The target is 5-oxoprolinase from Sphingobacterium, or possibly a single domain of it. Its site is a largely helical surface, where a hydrophobic patch is bordered by polar side chains and loops.

Target sequence: MSTTIQLSRHLLEQFTSYSISELIMLNNDIVETRGWGTDRSTFRNAILRTLVNKGIDISPIITKEDGFSSIQIVKVKIENNVLLPAR

The starting design is a 91-residue minibinder: DIEEKFFKLFKSLVSGLIYESYPNLSEEEREKKIRRIFSWIVEKVKNGEDPDFSEIEKYLKKYLPKLKKIDMHFLTLVVLFIIEEMKEDLQ

Modelled complex:
């Protein structure tokens, strides 16, 4: 097991108790904050995975091109359990 | 040896946050900040203490007042993670 996987597991455990509103605010704060992408990518991925586990559809911020899937680095809002880009 | 392993892990997880908040410091000065936080972690682990989110966040706010709120939050979670991992290895 890599240590990155262990950190991700730990974050998912911690985020289980967070509300959907808190997770959205954390995502939006990360997107606003400039920094080392790898550190924040691990935290952001855990936030998004937690939203999925809570029943939120994040497909609108996933880009699929030529067999690639990537997550758009954007602020978000929620409408009808769907995570949408926000301005 | 085990401590140095965890220091390298801790440093790799937090160096970007520290650089962003203290970009005008030298790399040596930023590492000194990271090492001081790690020493605090080691002290907690060796004394069998189990600080919660609030206690860790309070320490970090006092020591690293320039950290943005979001970075403070994530650093607290990283410190929690490192404490848990070090305790498991010391069993």
């Amino acid at each position: 097991m890599s240590t990155t996987i262990q950190l991700s597991r730990h974050l998912l455990e911690q985020f289980t108790s967070y509300s959907i509103s808190e997770l959205i605010m954390l995502n939006n704060d990360i997107v606003e904050t400039r920094g080392w992408g790898t550190d924040r990518s691990t935290f952001r991925n855990a936030i998004l995975r937690t939203l999925v586990n809570k029943g939120i559809d994040i497909s609108p911020i996933i880009t699929k091109e030529d067999g690639f899937s990537s997550i758009q680095i954007v602020k978000v809002k929620i409408e009808n359990n769907v995570l949408l880009p926000a301005r | 040896d085990i401590e140095e392993k965890f220091f390298k892990l801790f440093k790799s997880l937090v160096s970007g946050l520290i650089y962003e908040s203290y970009p005008n410091l030298s790399e040596e000065e930023r590492e000194k900040k990271i090492r001081r936080i790690f020493s605090w972690i080691v002290e907690k682990v060796k004394n069998g203490e189990d600080p919660d989110f609030s206690e860790i966040e309070k320490y970090l706010k006092k020591y690293l007042p320039k950290l943005k709120k979001i970075d403070m939050h994530f650093l607290t979670l990283v410190v929690l993670f490192i404490i848990e991992e070090m305790k498991e290895d010391l069993q």

All structures and binding outcomes here are in silico predictions, reflecting a model's view of the interface rather than any measurement.

At the start, binder helix 4 makes most of the contacts, laying I70, F74, L77 and F81 along a surface that includes target L7, L11, L26, I30 and F43. Helix 1 adds L9, L13 and E20, and both binder E20 and D71 form salt bridges with target R40. Each candidate is made from, and compared with, the best design so far, called the parent. Swaps are always in the binder.

The first candidate combines E20->K and E84->Q. Besides pairing with target R40, E20 rests against target R34 and G35, while E84, on helix 4, hydrogen bonds to target H10. The candidate is predicted to bind far worse, and the model finds no reliable pose. Lysine may be repelled by the nearby arginines, but the effects of the two swaps cannot be separated.

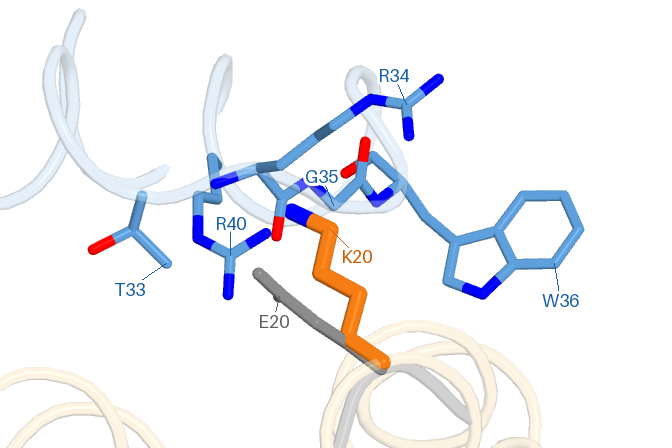
E20->K is laid onto the parent's pose near target R34, G35 and R40, with the old side chain gray, the new one orange and target residues blue. Dashes in these pictures mark polar contacts in a single prediction; the text counts only contacts that most of the models share.

Next, E20->Q comes with E85->Q, neutralizing the glutamate paired with target R40 and another, on helix 4, that grazes target Q6. Together they are predicted to weaken binding greatly, leaving the binder's placement uncertain. Glutamine keeps roughly the shape of glutamate, so lost negative charge is a possible cause.

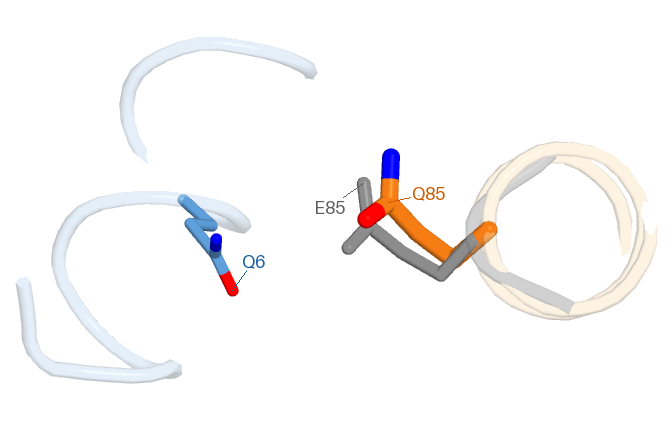
E85->Q is laid onto the parent's pose beside target Q6.

Y19->F removes the hydroxyl from a helix 1 tyrosine that has no lasting contact with the target. The swap is predicted to be tolerated, with no gain, and the parent stays. Phenylalanine makes no steady contact either, which probably explains the indifference.

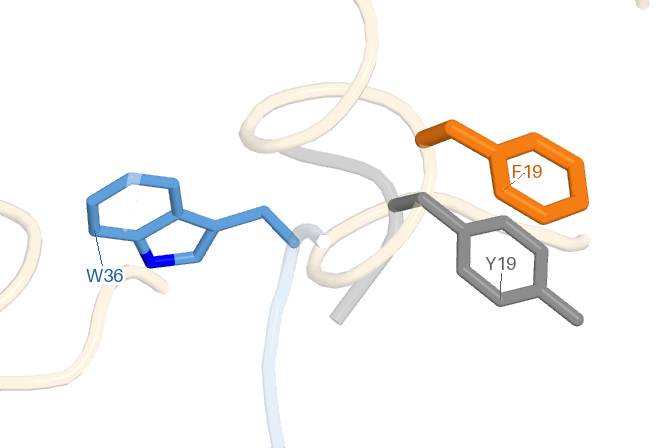
Y19->F is shown with target W36.

E20->W puts a large aromatic ring in place of the glutamate that meets target R34, G35 and R40. Predicted binding is about the same, and the swap is not kept. Tryptophan lies against target R34 and W36, and binder L77 gains contact with target F43. New packing may offset the lost salt bridge, so a negative charge here appears replaceable.

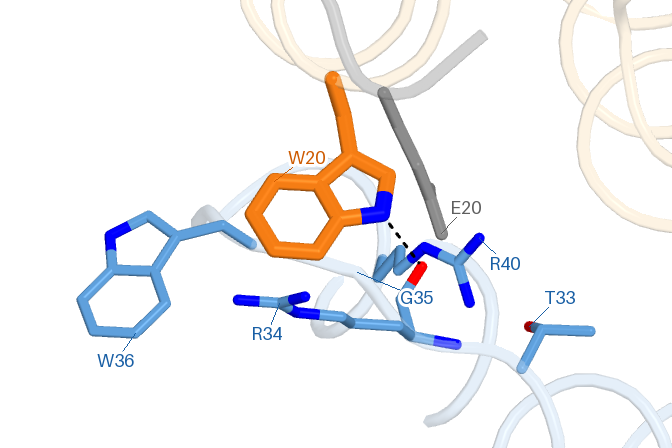
E20->W is shown among target R34, G35, W36 and R40.

V78->T alters a helix 4 valine that only brushes target F43. This candidate is predicted to bind worse and has no dependable pose. Threonine trades a methyl group for a hydroxyl, which may be costly in nonpolar surroundings without a hydrogen bond partner.

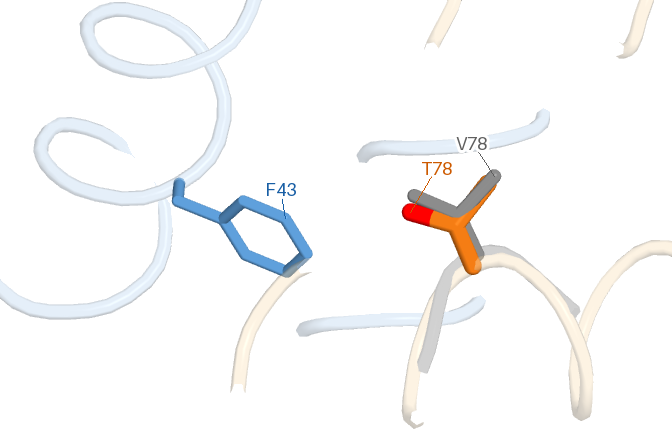
V78->T is shown beside target F43.

L77->P and E84->I both fall in helix 4, where L77 nestles against target L11, Q14 and F15, and E84 hydrogen bonds to target H10. The pair is predicted to be severely damaging, and no convincing complex emerges. Proline lacks the backbone NH a helix needs and may distort this one, while isoleucine cannot supply the side-chain hydrogen bond.

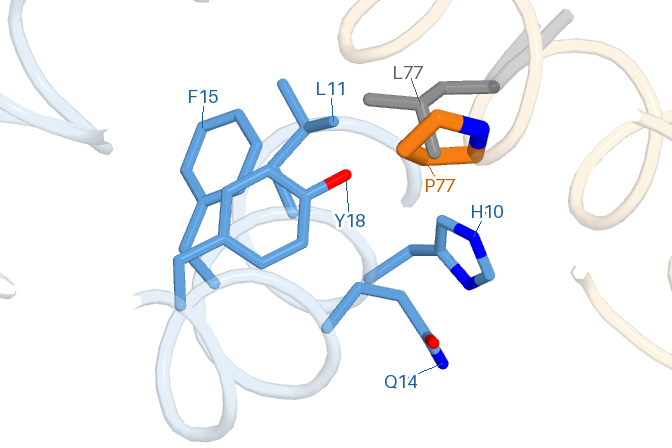
L77->P is shown with target L11, Q14 and F15.

S15->A changes a helix 1 serine that does not consistently reach the target. Binding is predicted to be essentially unchanged, so the parent remains. Alanine also stays out of contact, suggesting that this hydroxyl matters little.

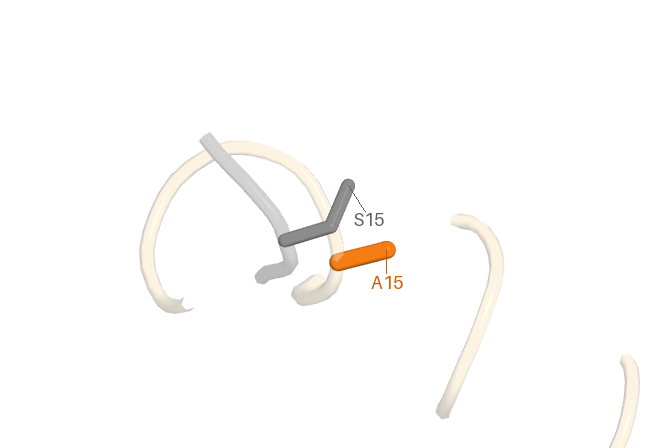
S15->A is shown with no target residue close enough to draw.

F74->Y and L77->H change the middle of helix 4. F74 sits against target I30 and F43, and L77 against target L11, Q14 and F15. The candidate is predicted to bind better and becomes the parent. Y74 meets target L7, D39 and F43. H77 keeps contact with target L11 and Q14, adding a hydrogen bond to target Y18 and a backbone hydrogen bond with target H10. Binder H73 also gains contact with target F43. Polar rings plausibly suit this mixed surface because they can both pack and hydrogen bond, though neither swap can be credited alone.

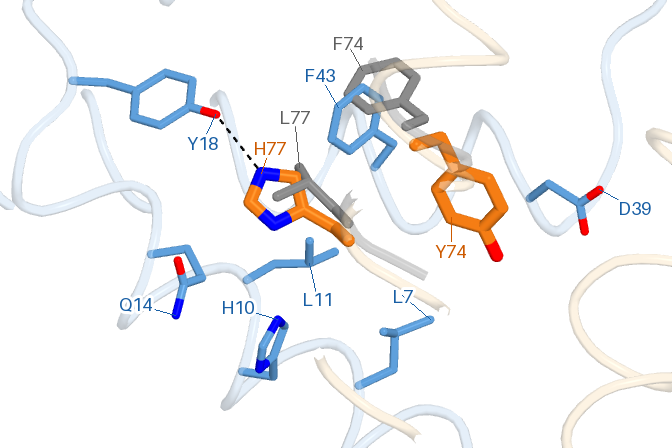
F74->Y and L77->H are shown with target L7, H10, Y18, D39 and F43.

I70->M is paired with E85->M. I70 fits against target L26, D29, I30 and F43, whereas E85 skims target Q6. Much weaker binding is predicted, without a trustworthy pose. Flexible methionine may fill the space at position 70 less well than branched isoleucine, although the other swap could contribute.

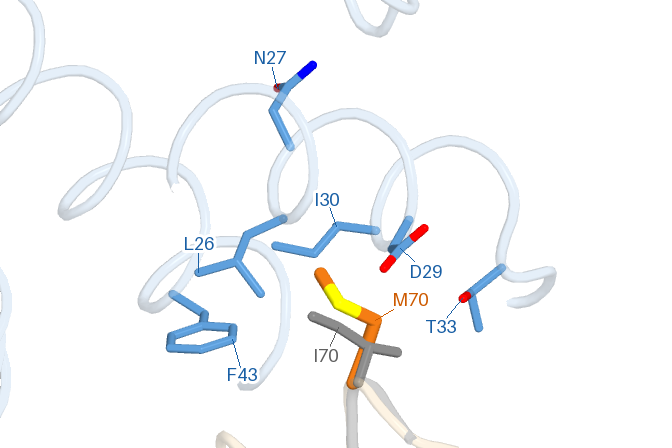
I70->M is laid onto the parent's pose among target L26, D29, I30 and F43.

L80->N puts a small amide where a helix 4 leucine leans on target H10. The swap is predicted to weaken binding. Asparagine hydrogen bonds to that histidine and binder H77 reaches target F43, but binder H73 and Y74 lose their packing against target Y18 and L7, respectively. A new hydrogen bond, which must compete with water, apparently does not repay the lost packing.

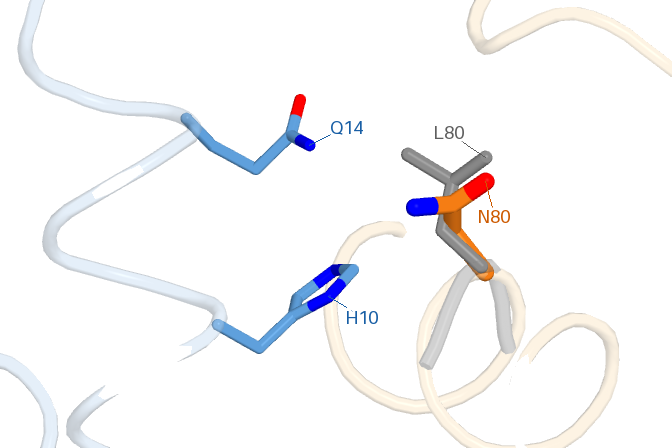
L80->N is shown with target H10 and Q14.

Now take L17->A with D71->M. L17, on helix 1, lightly touches target D39, and D71, on helix 4, forms a salt bridge with target R40. This candidate is predicted to bind far worse, and the model cannot place it with confidence. The shorter side chain at 17 or the lost charge pair could be responsible, but this comparison cannot say which.

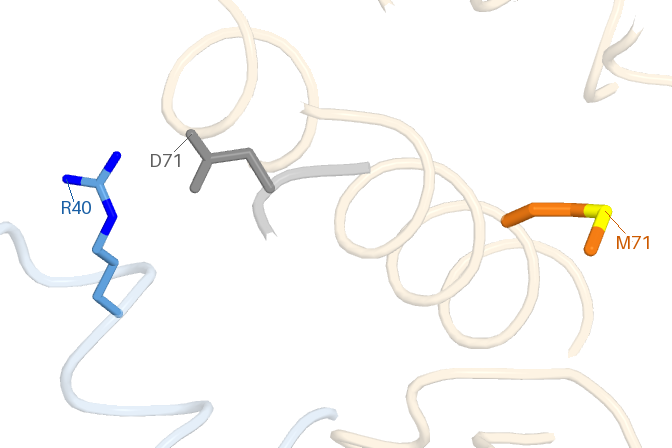
D71->M is laid onto the parent's pose beside target R40.

Y74->F and L80->R alter the ring that meets target L7, D39 and F43 and the leucine beside target H10. The combination is predicted to be damaging. Both new residues keep the same partners, so the contacts do not explain the result.

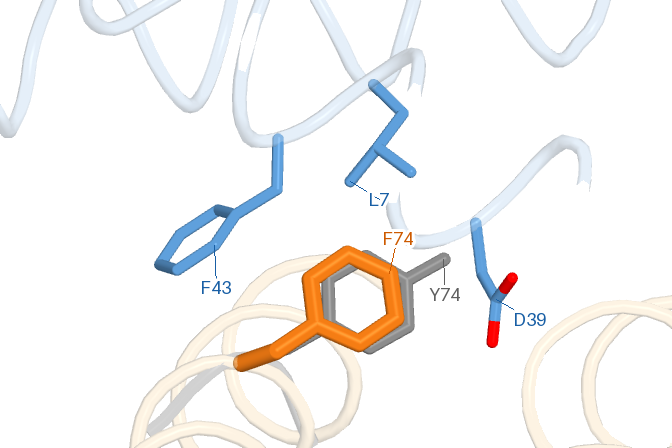
Y74->F is shown with target L7, D39 and F43.

L13->A comes with K68->D. In this parent, L13 just reaches target L7 and D39, and the loop residue K68 grazes target T33 and R34. Predicted binding weakens sharply. A13 retains only a faint contact with target D39. D68 pairs with target R40 and binder K69 with target D29, while binder E20 loses its bridge to target R40. The rearranged charges may be a poor exchange, or alanine may be too small.

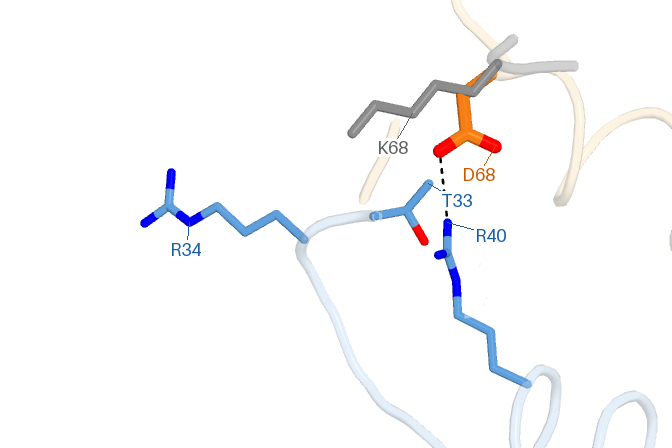
K68->D is shown with target T33, R34 and R40.

L9->Q places an amide on helix 1, where leucine rests against target T3. This swap is predicted to strengthen binding greatly and is carried forward. Glutamine still lies against target T3, and binder L13 now settles onto target L7. A polar side chain probably suits the neighboring threonine better and may let the helix seat more closely.

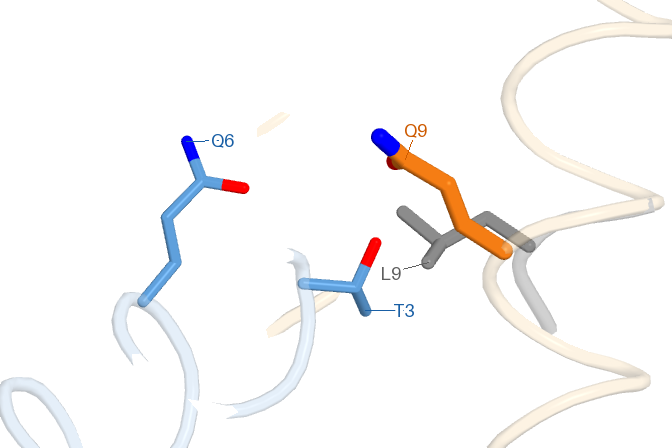
L9->Q is shown with target T3 and Q6.

D71->M returns, now with E85->L, replacing the aspartate paired with target R40 and the glutamate that brushes target Q6. The pair is predicted to be advantageous, giving a new parent. M71 lies against target T33, G35 and W36, while L85 remains peripheral. Binder I70 also reaches target W36, and binder Q9 exchanges packing for a hydrogen bond with target T3. Binder E20 gains contact with target G35 but loses its salt bridge, and binder L17 loses a backbone hydrogen bond to target D39. Packing on the target loop seems to outweigh these losses. In hindsight, L17->A may have caused the earlier setback with this methionine, although the parent also differed.

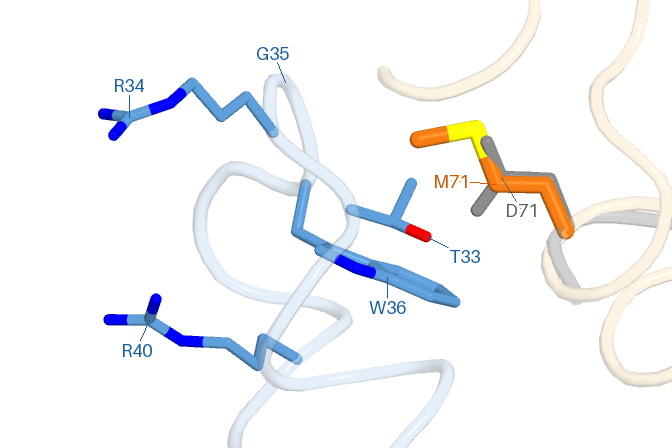
D71->M is shown with target T33, G35, W36 and R40.

K8->Q and L13->V both lie on helix 1, where K8 has no stable target partner and L13 contacts target T3 and L7. The swaps are predicted to be neutral and are not kept. Q8 stays out of contact, V13 retains target L7, and binder H73 loses its contact with target L26. A somewhat smaller hydrophobic residue seems sufficient at 13.

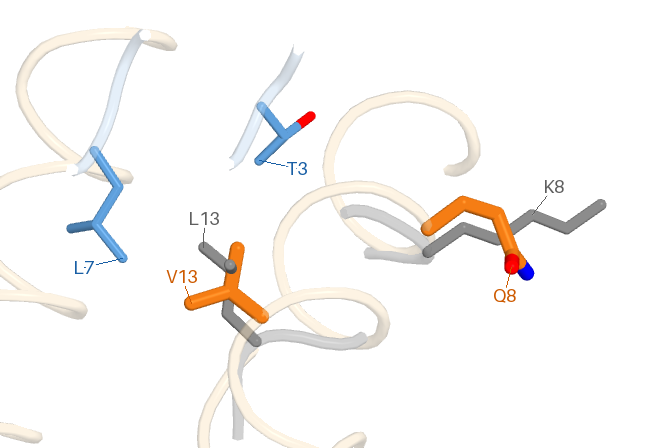
L13->V and K8->Q are shown with target T3 and L7.

F81->Y adds a hydroxyl to the helix 4 ring that lies across target Q6, L7 and H10. The candidate is predicted to bind worse. Tyrosine keeps those partners and binder Y74 gains contact with target L7, but binder Q9 loses its hydrogen bond to target T3. The extra hydroxyl may disturb this end of the interface.

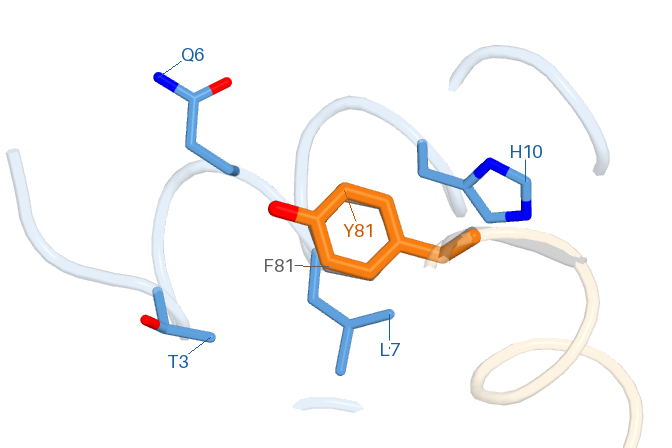
F81->Y is shown with target T3, Q6, L7 and H10.

E20->A is combined with I82->M. E20 now rests on target G35, while I82, on helix 4, has no persistent target contact. The prediction is for far worse binding. A20 only grazes target T33, and M82 remains out of contact. Binder Y74 gains target L7 but loses a hydrogen bond to target D39, and binder H73 parts from target L26. Alanine may be too short to lie against the target loop, though methionine could also affect the binder's fold.

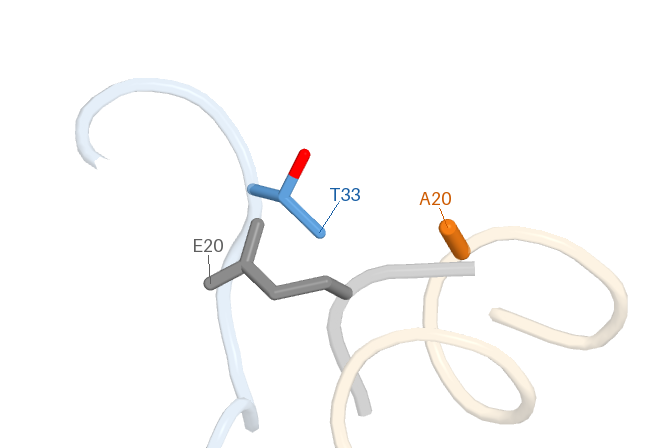
E20->A is shown near target T33, with the parent laid onto the new pose.

L17->V with E20->A shortens the side chains that touch target W36 and G35, respectively. This pair is predicted to be strongly damaging. V17 still meets target W36, but A20 makes no steady contact. Both candidates with A20 fare poorly, which points toward that alanine without isolating it.

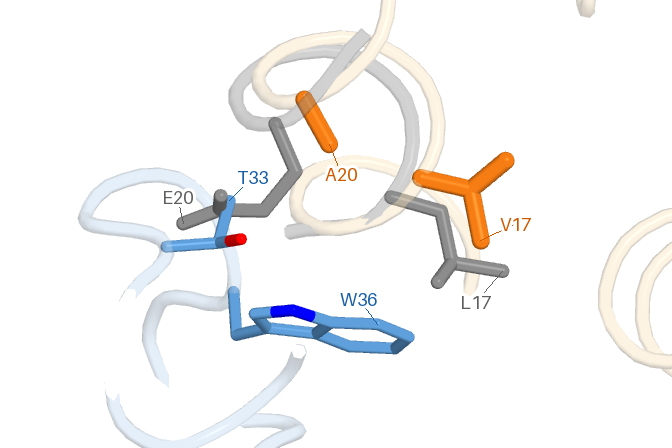
L17->V and E20->A are shown near target T33 and W36, with the parent laid onto the new pose.

The best design overall carries L9->Q, D71->M, F74->Y, L77->H and E85->L, and is predicted to bind far better than the start, through a confidently modelled interface.

Final sequence: DIEEKFFKQFKSLVSGLIYESYPNLSEEEREKKIRRIFSWIVEKVKNGEDPDFSEIEKYLKKYLPKLKKIMMHYLTHVVLFIIELMKEDLQ

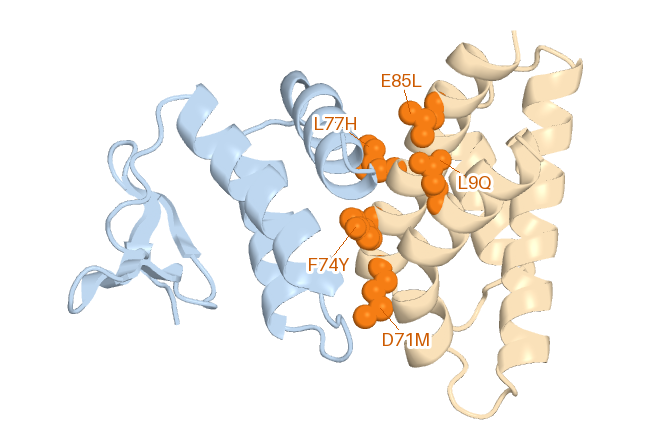
The final complex has the target in pale blue and the binder in pale orange, with side chains that differ from the start as orange spheres.

For this target, the predictions favor an interface carried by binder helix 4, with hydrophobic packing and polar rings. At one end, branched I70 covers the patch around target L26, I30 and F43, and flexible, nonpolar M71 lies along the target loop from T33 to W36. In the middle, binder H73 and H77 hydrogen bond to target Y18, and binder Y74 to target D39. Farther along, nonpolar V78, L80 and F81 cover target L7 and H10, and binder E84 hydrogen bonds to that histidine. The support for M71, Y74 and H77 comes from paired swaps.

On helix 1, the predictions favor an amide at 9 facing target T3, hydrophobic residues at 13 and 17, and glutamate at 20, where tryptophan is also tolerated in the starting design. They disfavor added polarity at 78, 80 and 81. Less certainly, because the swaps come in pairs, they argue against proline at 77, methionine at 70, alanine at 13, 17 or 20, and lysine or glutamine at 20. Salt bridges to target R40 appear dispensable when close packing on the target loop takes their place.